Interviewer: The binder, a nanobody, covers a patch of strands and loops on a YtkA-like domain-containing protein from Bacillaceae, where acidic side chains lie among histidines and methionines.

The target is: MNIKMTVLGSSLLIFLAACGGDEEQTEEAPGSTEAIDVEVTMPEEMDTGDHLLETRVTQEDEAVTDADEVVFEVWEDGNKEDSDMIEKETEDDGVYSADYTFEENGIYLVQPHVTARGMHSMPIHPIFVGDVDQEEIDAFDEDDMDHESDFMDDHDDHDHDH

The starting binder is: EVQVVESGGGLVQPGGSLRLSCAASGFTSSFSKFMIGWYRQAPGNQHERVAIIAAFGGTWYPDSVKGRFTISRDNAKNTGYLQMNSLKSEDTAVYYCAALDYREDDVDYWGQGTQVTVSS

In silico complex, binder last:
């Protein structure tokens, strides 16, 4: 951690730098142009009930703890028009989380919308909740290939303005 | 059809201020679900991103304007704003508003642009 000399209120105590702890990690001067990496860290299967929506945000393998906005979009497959939008509730070391309840069996999609470092990324993570029969899973896998490909291509190109 | 229209550009002296507006219309979904961005382009250059406001109010600025420019939005009026203070000659450019639909990441709506000229 780059401890800038910006010591709290006490330039004379600049070397009270016995400090610690905040050496390290660089919060670089702004302006890394590397893409942010957004990873949904939830499992792919779970029971109905209360769970934690969760996504990790990094840039160049360092945690992004100061995202400007994180909102989880959740919908049952095929029903994006009725999606829920849930603002993050907590952040810990680049991991952003919010409570969510899956009330019924089904195939759901979770998409965090992350704005950070001048970029926007929103990967999609499917979750099989409760008892989902194999025929539904098979139908989803065929469609998912097409849908996921379209979305991911767009997300990877955030460095180009349009 | 979604349209965005910029206004508020003009000629201003260094150190002056301008407020740009981005009026949006024609949405089939709520304006509140869109990310709004301001971009600028000087002759011969690529577009430069100068401010973003996400649908739930998060904002971002590059260092070149941070502290001088402020983006905001009024969802009841379907309008975004860019307050530009302490203007410099290098801020001279055509400024564009863009709206991005959160639910369709690859769909941008751009205005025609408004000229800002900072000159004595």
């Amino acid at each position: 951690m780059n401890i800038k000399m910006t010591v709290l209120g006490s330039s004379l105590l600049i070397f009270l730098a016995a400090c610690g702890g905040d050496e390290e990690q660089t919060e670089e001067a702004p302006g890394s142009t590397e893409a942010i990496d957004v990873e949904v860290t939830m499992p792919e299967e779970m029971d109905t009930g209360d769970h934690l929506l969760e996504t990790r945000v990094t840039q160049e393998d360092e945690a992004v703890t100061d995202a400007d906005e994180v909102v989880f979009e959740v919908w049952e497959d095929g029903n994006k028009e009725d999606s829920d939008m849930i603002e993050k509730e907590t952040e810990d070391d680049g991991v952003y989380s919010a409570d969510y309840t899956f009330e019924e069996n089904g195939i759901y999609l979770v998409q965090p919308h992350v704005t950070a470092r001048g970029m926007h990324s929103m990967p999609i993570h499917p979750i099989f909740v409760g008892d989902v029969d194999q025929e539904e899973i098979d139908a989803f896998d065929e469609d998912d290939m097409d849908h996921e490909s379209d979305f991911m291509d767009d997300h990877d190109d955030h460095d180009h303005d349009h | 059809e979604v349209q965005v229209v910029e206004s508020g550009g003009g000629l201003v002296q260094p150190g002056g201020s301008l407020r740009l507006s981005c009026a949006a219309s024609g949405f089939t979904s709520s304006f509140s679900k869109f990310m709004i961005g301001w971009y600028r382009q000087a002759p011969g250059n690529q577009h430069e991103r100068v401010a973003i406001i996400a649908a739930f109010g998060g904002t971002w600025y590059p260092d070149s304007v941070k502290g001088r420019f402020t983006i905001s939005r009024d969802n009841a009026k379907n309008t975004g704003y860019l307050q530009m203070n302490s203007l410099k000659s290098e801020d001279t450019a055509v400024y564009y508003c863009a709206a991005l639909d959160y639910r369709e990441d690859d769909v941008d709506y751009w205005g025609q642009g408004t000229q800002v000229t900072v000159s004595s």

Designer: Every structure and binding outcome here is a computed prediction, with nothing measured. Numbering runs sequentially along each chain, without an antibody scheme.

Interviewer: Binder D105, in CDR3, rests against target M122. Does the D105->R mutant lose affinity?

Designer: Yes, predicted affinity falls sharply, and no reliable pose emerges. The charge reversal or extra bulk may be responsible.

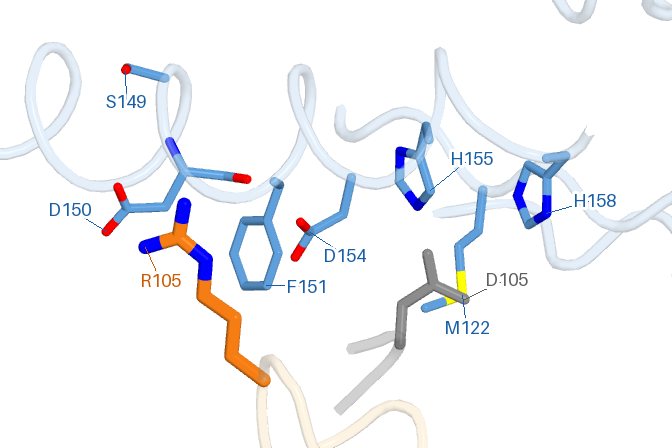
D105->R near target M122 and D154, with the old side chain gray, the new orange and target residues blue. In every panel, a dashed line is a polar contact in that particular model; the text goes by what most predictions agree on, which may be fewer bonds.

Interviewer: In CDR2, A55 makes a backbone hydrogen bond to target E69. What do you predict for A55->L with D105->E, beside target M122?

Designer: Probably no change in engagement, so neither is kept. Both contacts survive a shifted pose, plausibly because one uses backbone and glutamate resembles aspartate.

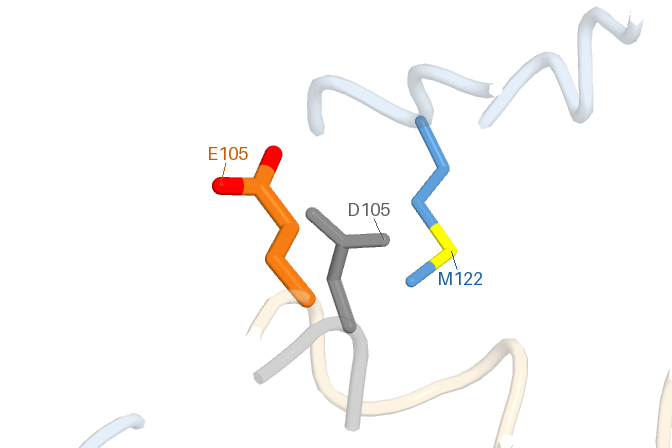
D105->E beside target M122.

Interviewer: Binder F56 lies against target E69, V71, M85 and E87, with a backbone bond to E69. Binder D108 has no steady partner. Summarise F56->Y with D108->I.

Designer: Greatly reduced predicted binding, without a credible pose. Tyrosine's hydroxyl may suit that partly greasy patch poorly, but either replacement could be responsible.

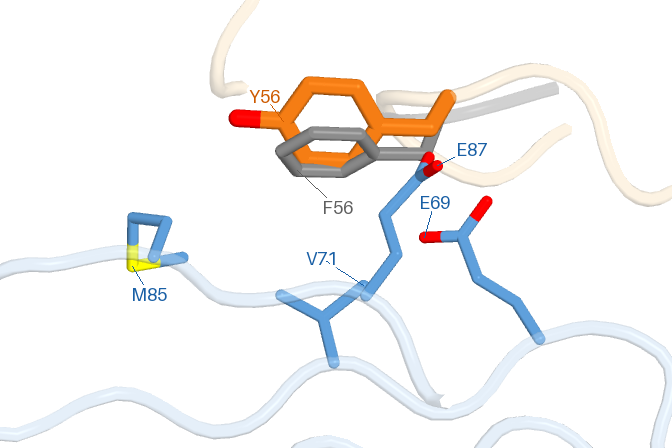
F56->Y among target E69, V71, M85 and E87.

Interviewer: Binder Y102 leans on target H113 and H120, and D105 on target M122. Briefly: Y102->Q plus D105->S, and binding?

Designer: Severely impaired in the prediction, with no dependable placement. Losing the ring, the acid or both could explain it.

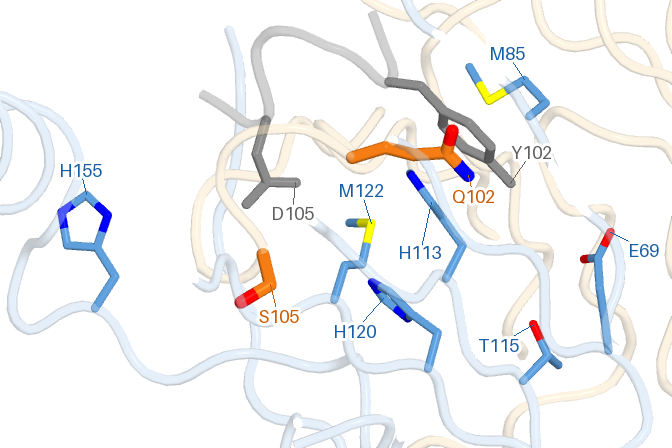
Y102->Q and D105->S near target H113, H120 and M122.

Interviewer: Binder T59 grazes target D68. Does T59->R, with Y102->T at those histidines, strengthen the hold?

Designer: No, modelled binding gets much weaker and the pose is uncertain. The lost ring is again a suspect, though not isolated.

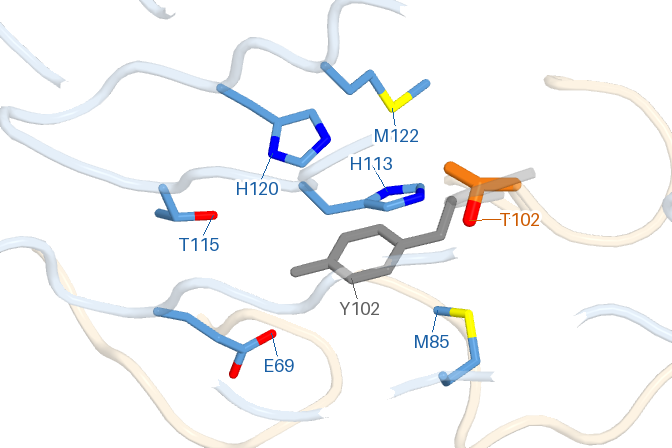
Y102->T near target H113 and H120.

Interviewer: Does pairing F56->Y, by target V71, with Y102->S, by target H113, make the association less stable?

Designer: Yes, it is predicted to be far less stable, with no convincing pose. Disturbing two aromatic contacts together may be too costly.

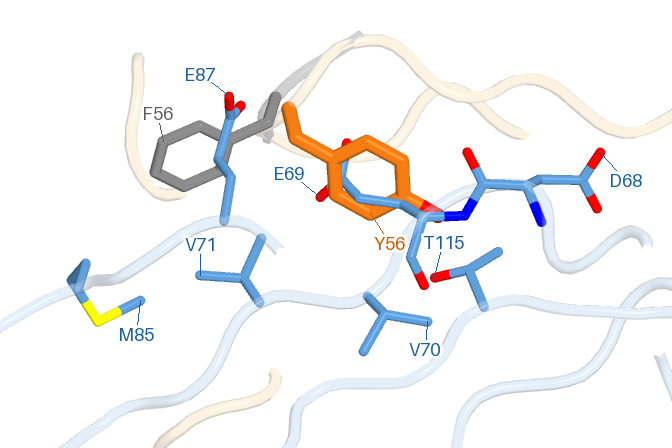
F56->Y near target E69, V71 and M85.

Interviewer: In CDR1, K33 has no consistent target contact. Does K33->R with D105->E, at target M122, lose affinity?

Designer: No, it gains predicted affinity and becomes the best design so far. The pose shifts, E105 keeps the methionine contact and R33 still lacks a partner, so the contacts don't explain the gain.

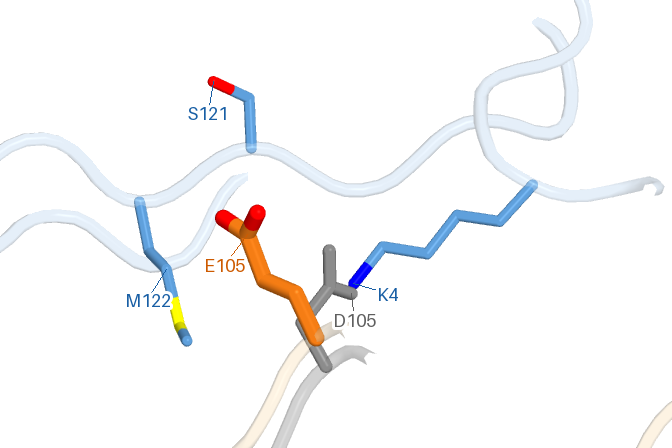
D105->E near target K4, S121 and M122.

Interviewer: With both carried forward, binder W60 covers target D68, R117 and G118. Predict the consequence of W60->Q.

Designer: Probably weaker engagement. The binder sits differently, with Q60 against target M145. The broad tryptophan ring likely helps anchor the earlier placement.

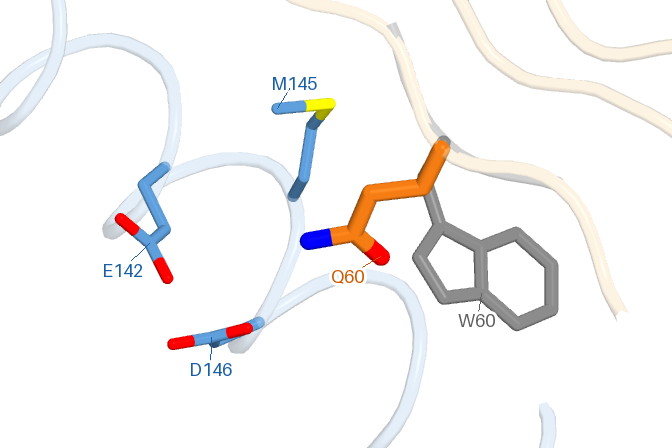
W60->Q near target E142, M145 and D146.

Interviewer: Binder D106 currently has no steady contact. Summarise D106->W together with W60->T, which removes the ring by target R117.

Designer: Much reduced computed binding, and no trustworthy pose. The preceding mutant makes losing W60 the likelier cause.

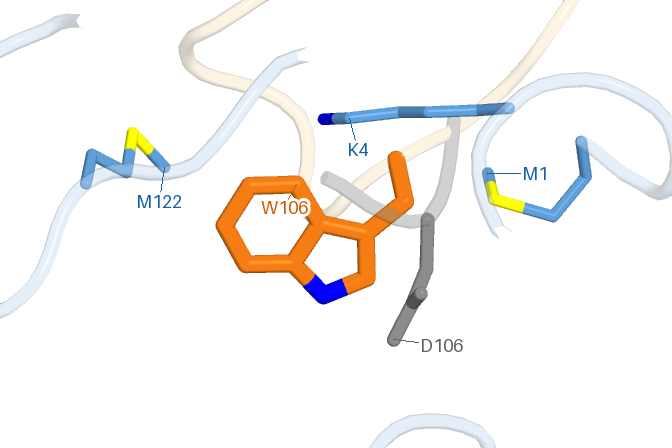
D106->W near target M1, K4 and M122.

Interviewer: Binder A55 now only brushes target E69, while R103 forms a salt bridge with target E73. Briefly: A55->S plus R103->L?

Designer: Predicted binding is badly impaired, leaving the placement unresolved. Leucine cannot form that bridge, though the serine may contribute too.

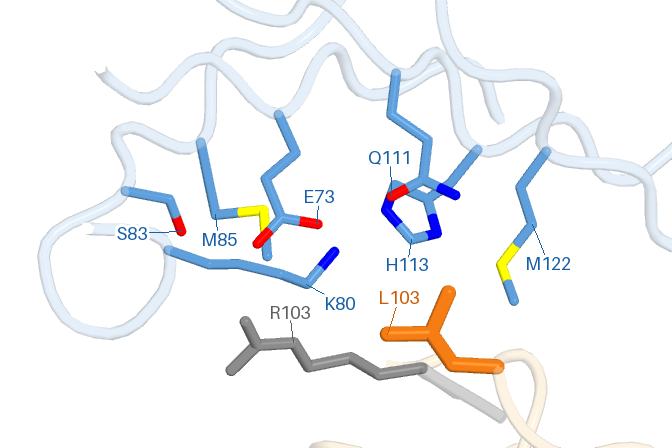
R103->L near target E73, K80 and M85.

Interviewer: Does R103->S alone, at that same salt bridge, strengthen the hold?

Designer: No, expected binding gets weaker. The pose shifts, S103 finds no steady partner and binder E105 leaves target M122. Arginine's reach and charge may help position the loop.

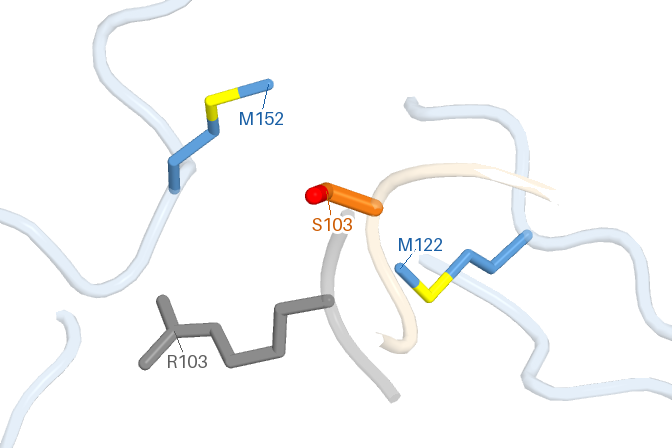
R103->S with target M122 and M152.

Interviewer: Binder G57 bonds through its backbone to target E69. Binder Y102 now hydrogen-bonds there too, besides touching the histidines. Does G57->D with Y102->V destabilise the association?

Designer: No, the modelled association becomes more stable, and both join the best design so far. In a shifted pose, D57 keeps the backbone bond, while V102 skims target E73, M85, H113 and M122. These contacts offer no clear reason, but a ring at 102 is evidently dispensable here.

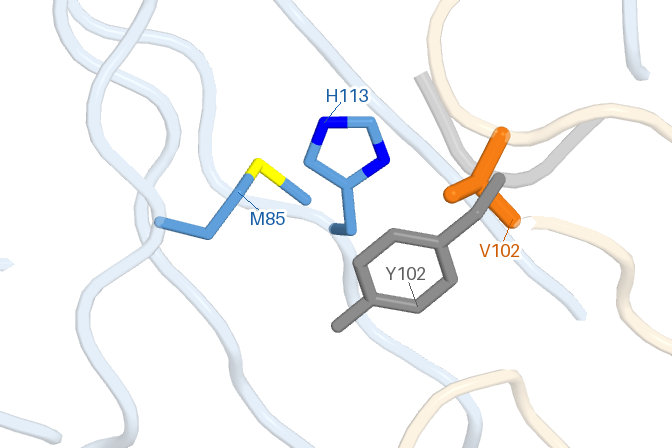
Y102->V near target M85 and H113.

Interviewer: Binder L100 lightly touches target H120, and R103 now brushes target E73, K80, E81, S83 and M85. Does L100->E with R103->Q lose affinity?

Designer: Yes, much predicted affinity is lost. The pose moves, with E100 still grazing H120 and Q103 against K80. Making the loop more negative near target acids may hurt, though the replacements aren't separated.

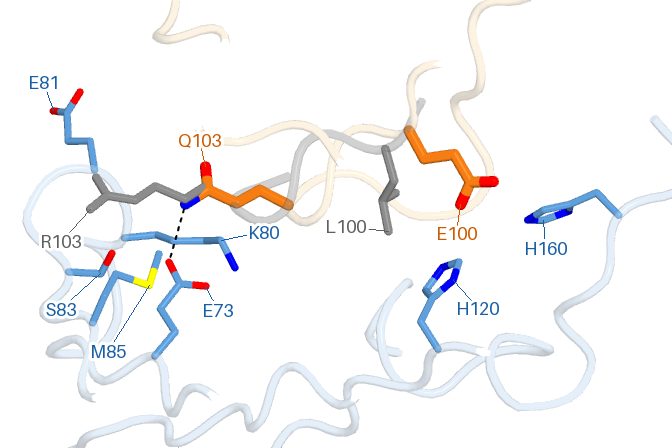
R103->Q and L100->E near target E73, K80 and H120.

Interviewer: Binder F56 still occupies its patch around target V71, and D108 grazes target M1, N2 and H155. What do you predict for F56->V with D108->G?

Designer: Probably far weaker engagement, with no reliable pose. Valine may be too small to cover the patch, or glycine may loosen CDR3.

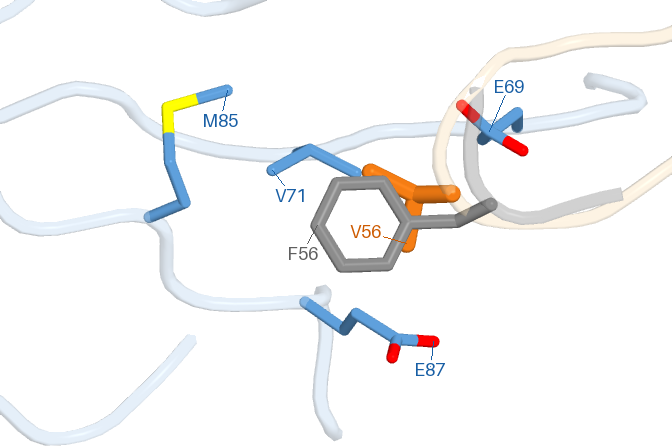
F56->V among target E69, V71, M85 and E87.

Interviewer: Binder D57 has that backbone bond to target E69. Summarise the reversal D57->G.

Designer: Greatly reduced predicted binding. The pose shifts, yet the bond remains. This isolates aspartate as important alongside V102, perhaps because it restrains CDR2 better than flexible glycine.

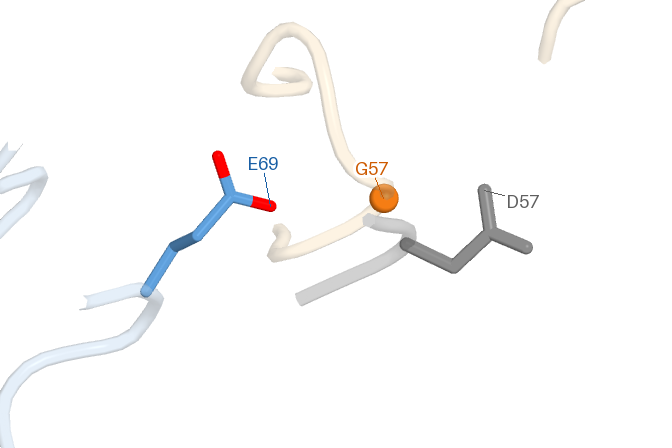
D57->G beside target E69.

Interviewer: Binder F56 touches target V71 and M85, and W60 lies over target R117 and G118. Briefly: F56->I plus W60->S?

Designer: Computed binding is heavily impaired, and no placement is convincing. Removing both rings probably strips away much of CDR2's packing surface.

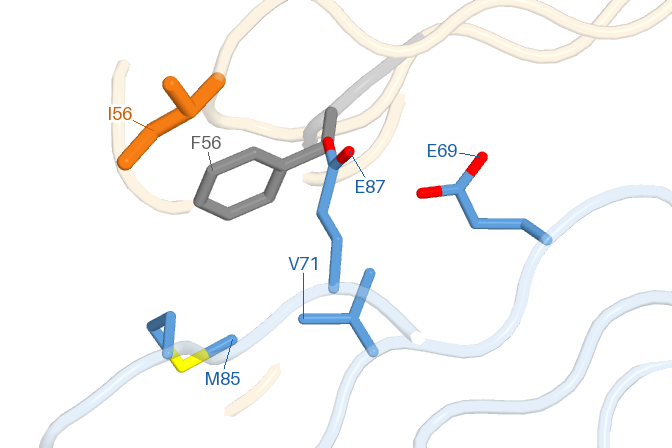
F56->I among target E69, V71, M85 and E87.

Interviewer: Binder D106 now just reaches target H155. Does D106->W alone strengthen the hold?

Designer: Yes, it strengthens predicted binding and is kept. The pose adjusts and W106 settles against target L8, plausibly adding hydrophobic contact. Its earlier pairing with W60->T may have masked a benefit, although the surrounding design also differs.

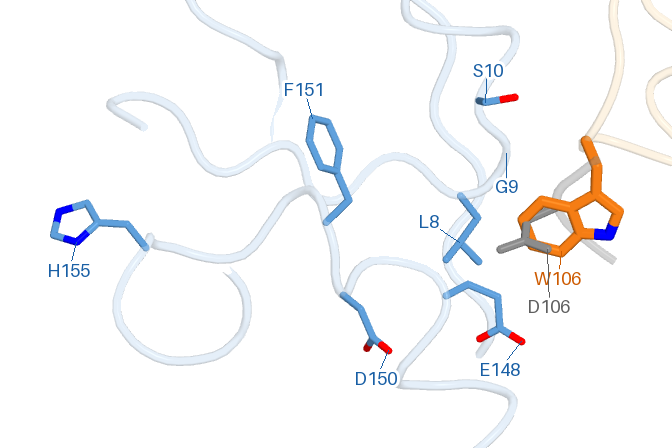
D106->W near target L8, F151 and H155.

Interviewer: Which design ranks highest overall?

Designer: The one carrying K33->R, G57->D, Y102->V, D105->E and D106->W. It ranks far above the start, with a confidently predicted interface.

Its sequence is: EVQVVESGGGLVQPGGSLRLSCAASGFTSSFSRFMIGWYRQAPGNQHERVAIIAAFDGTWYPDSVKGRFTISRDNAKNTGYLQMNSLKSEDTAVYYCAALDVREEWVDYWGQGTQVTVSS

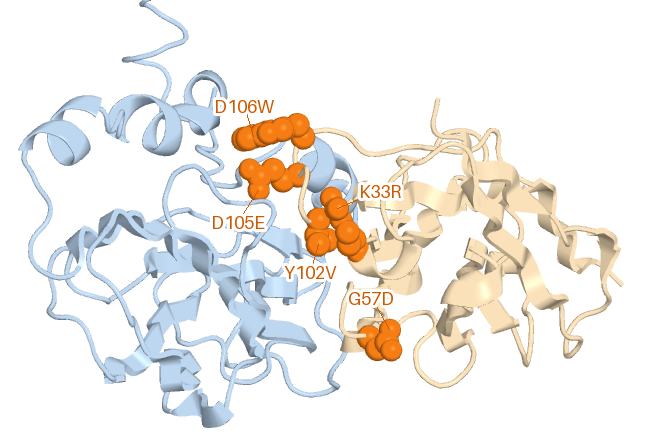
The whole final complex, with the target pale blue, the binder pale orange and side chains that differ from the start as orange spheres.

Interviewer: What does this target want from a binder?

Designer: The predictions favor a CDR2 that offers backbone hydrogen bonds to target E69, flanked by two rings: F56 on target V71 and M85, and W60 over target D68, R117 and G118. Between them, aspartate is preferred to glycine at 57. Single replacements support W60 and D57, whereas the case for F56 rests on paired ones.

In CDR3, they favor arginine at 103, which ends up hydrogen-bonded to target S83 and lying against M85, an acid at 105 beside target M122, and tryptophan at 106 on target L8. Valine serves at 102, against target H113, when D57 accompanies it. The separate value of binder R33 is unresolved.

They disfavor shrinking the CDR2 rings, shortening R103 or putting arginine at 105. Polar, nonaromatic residues at 102 also fare poorly, though always alongside another replacement.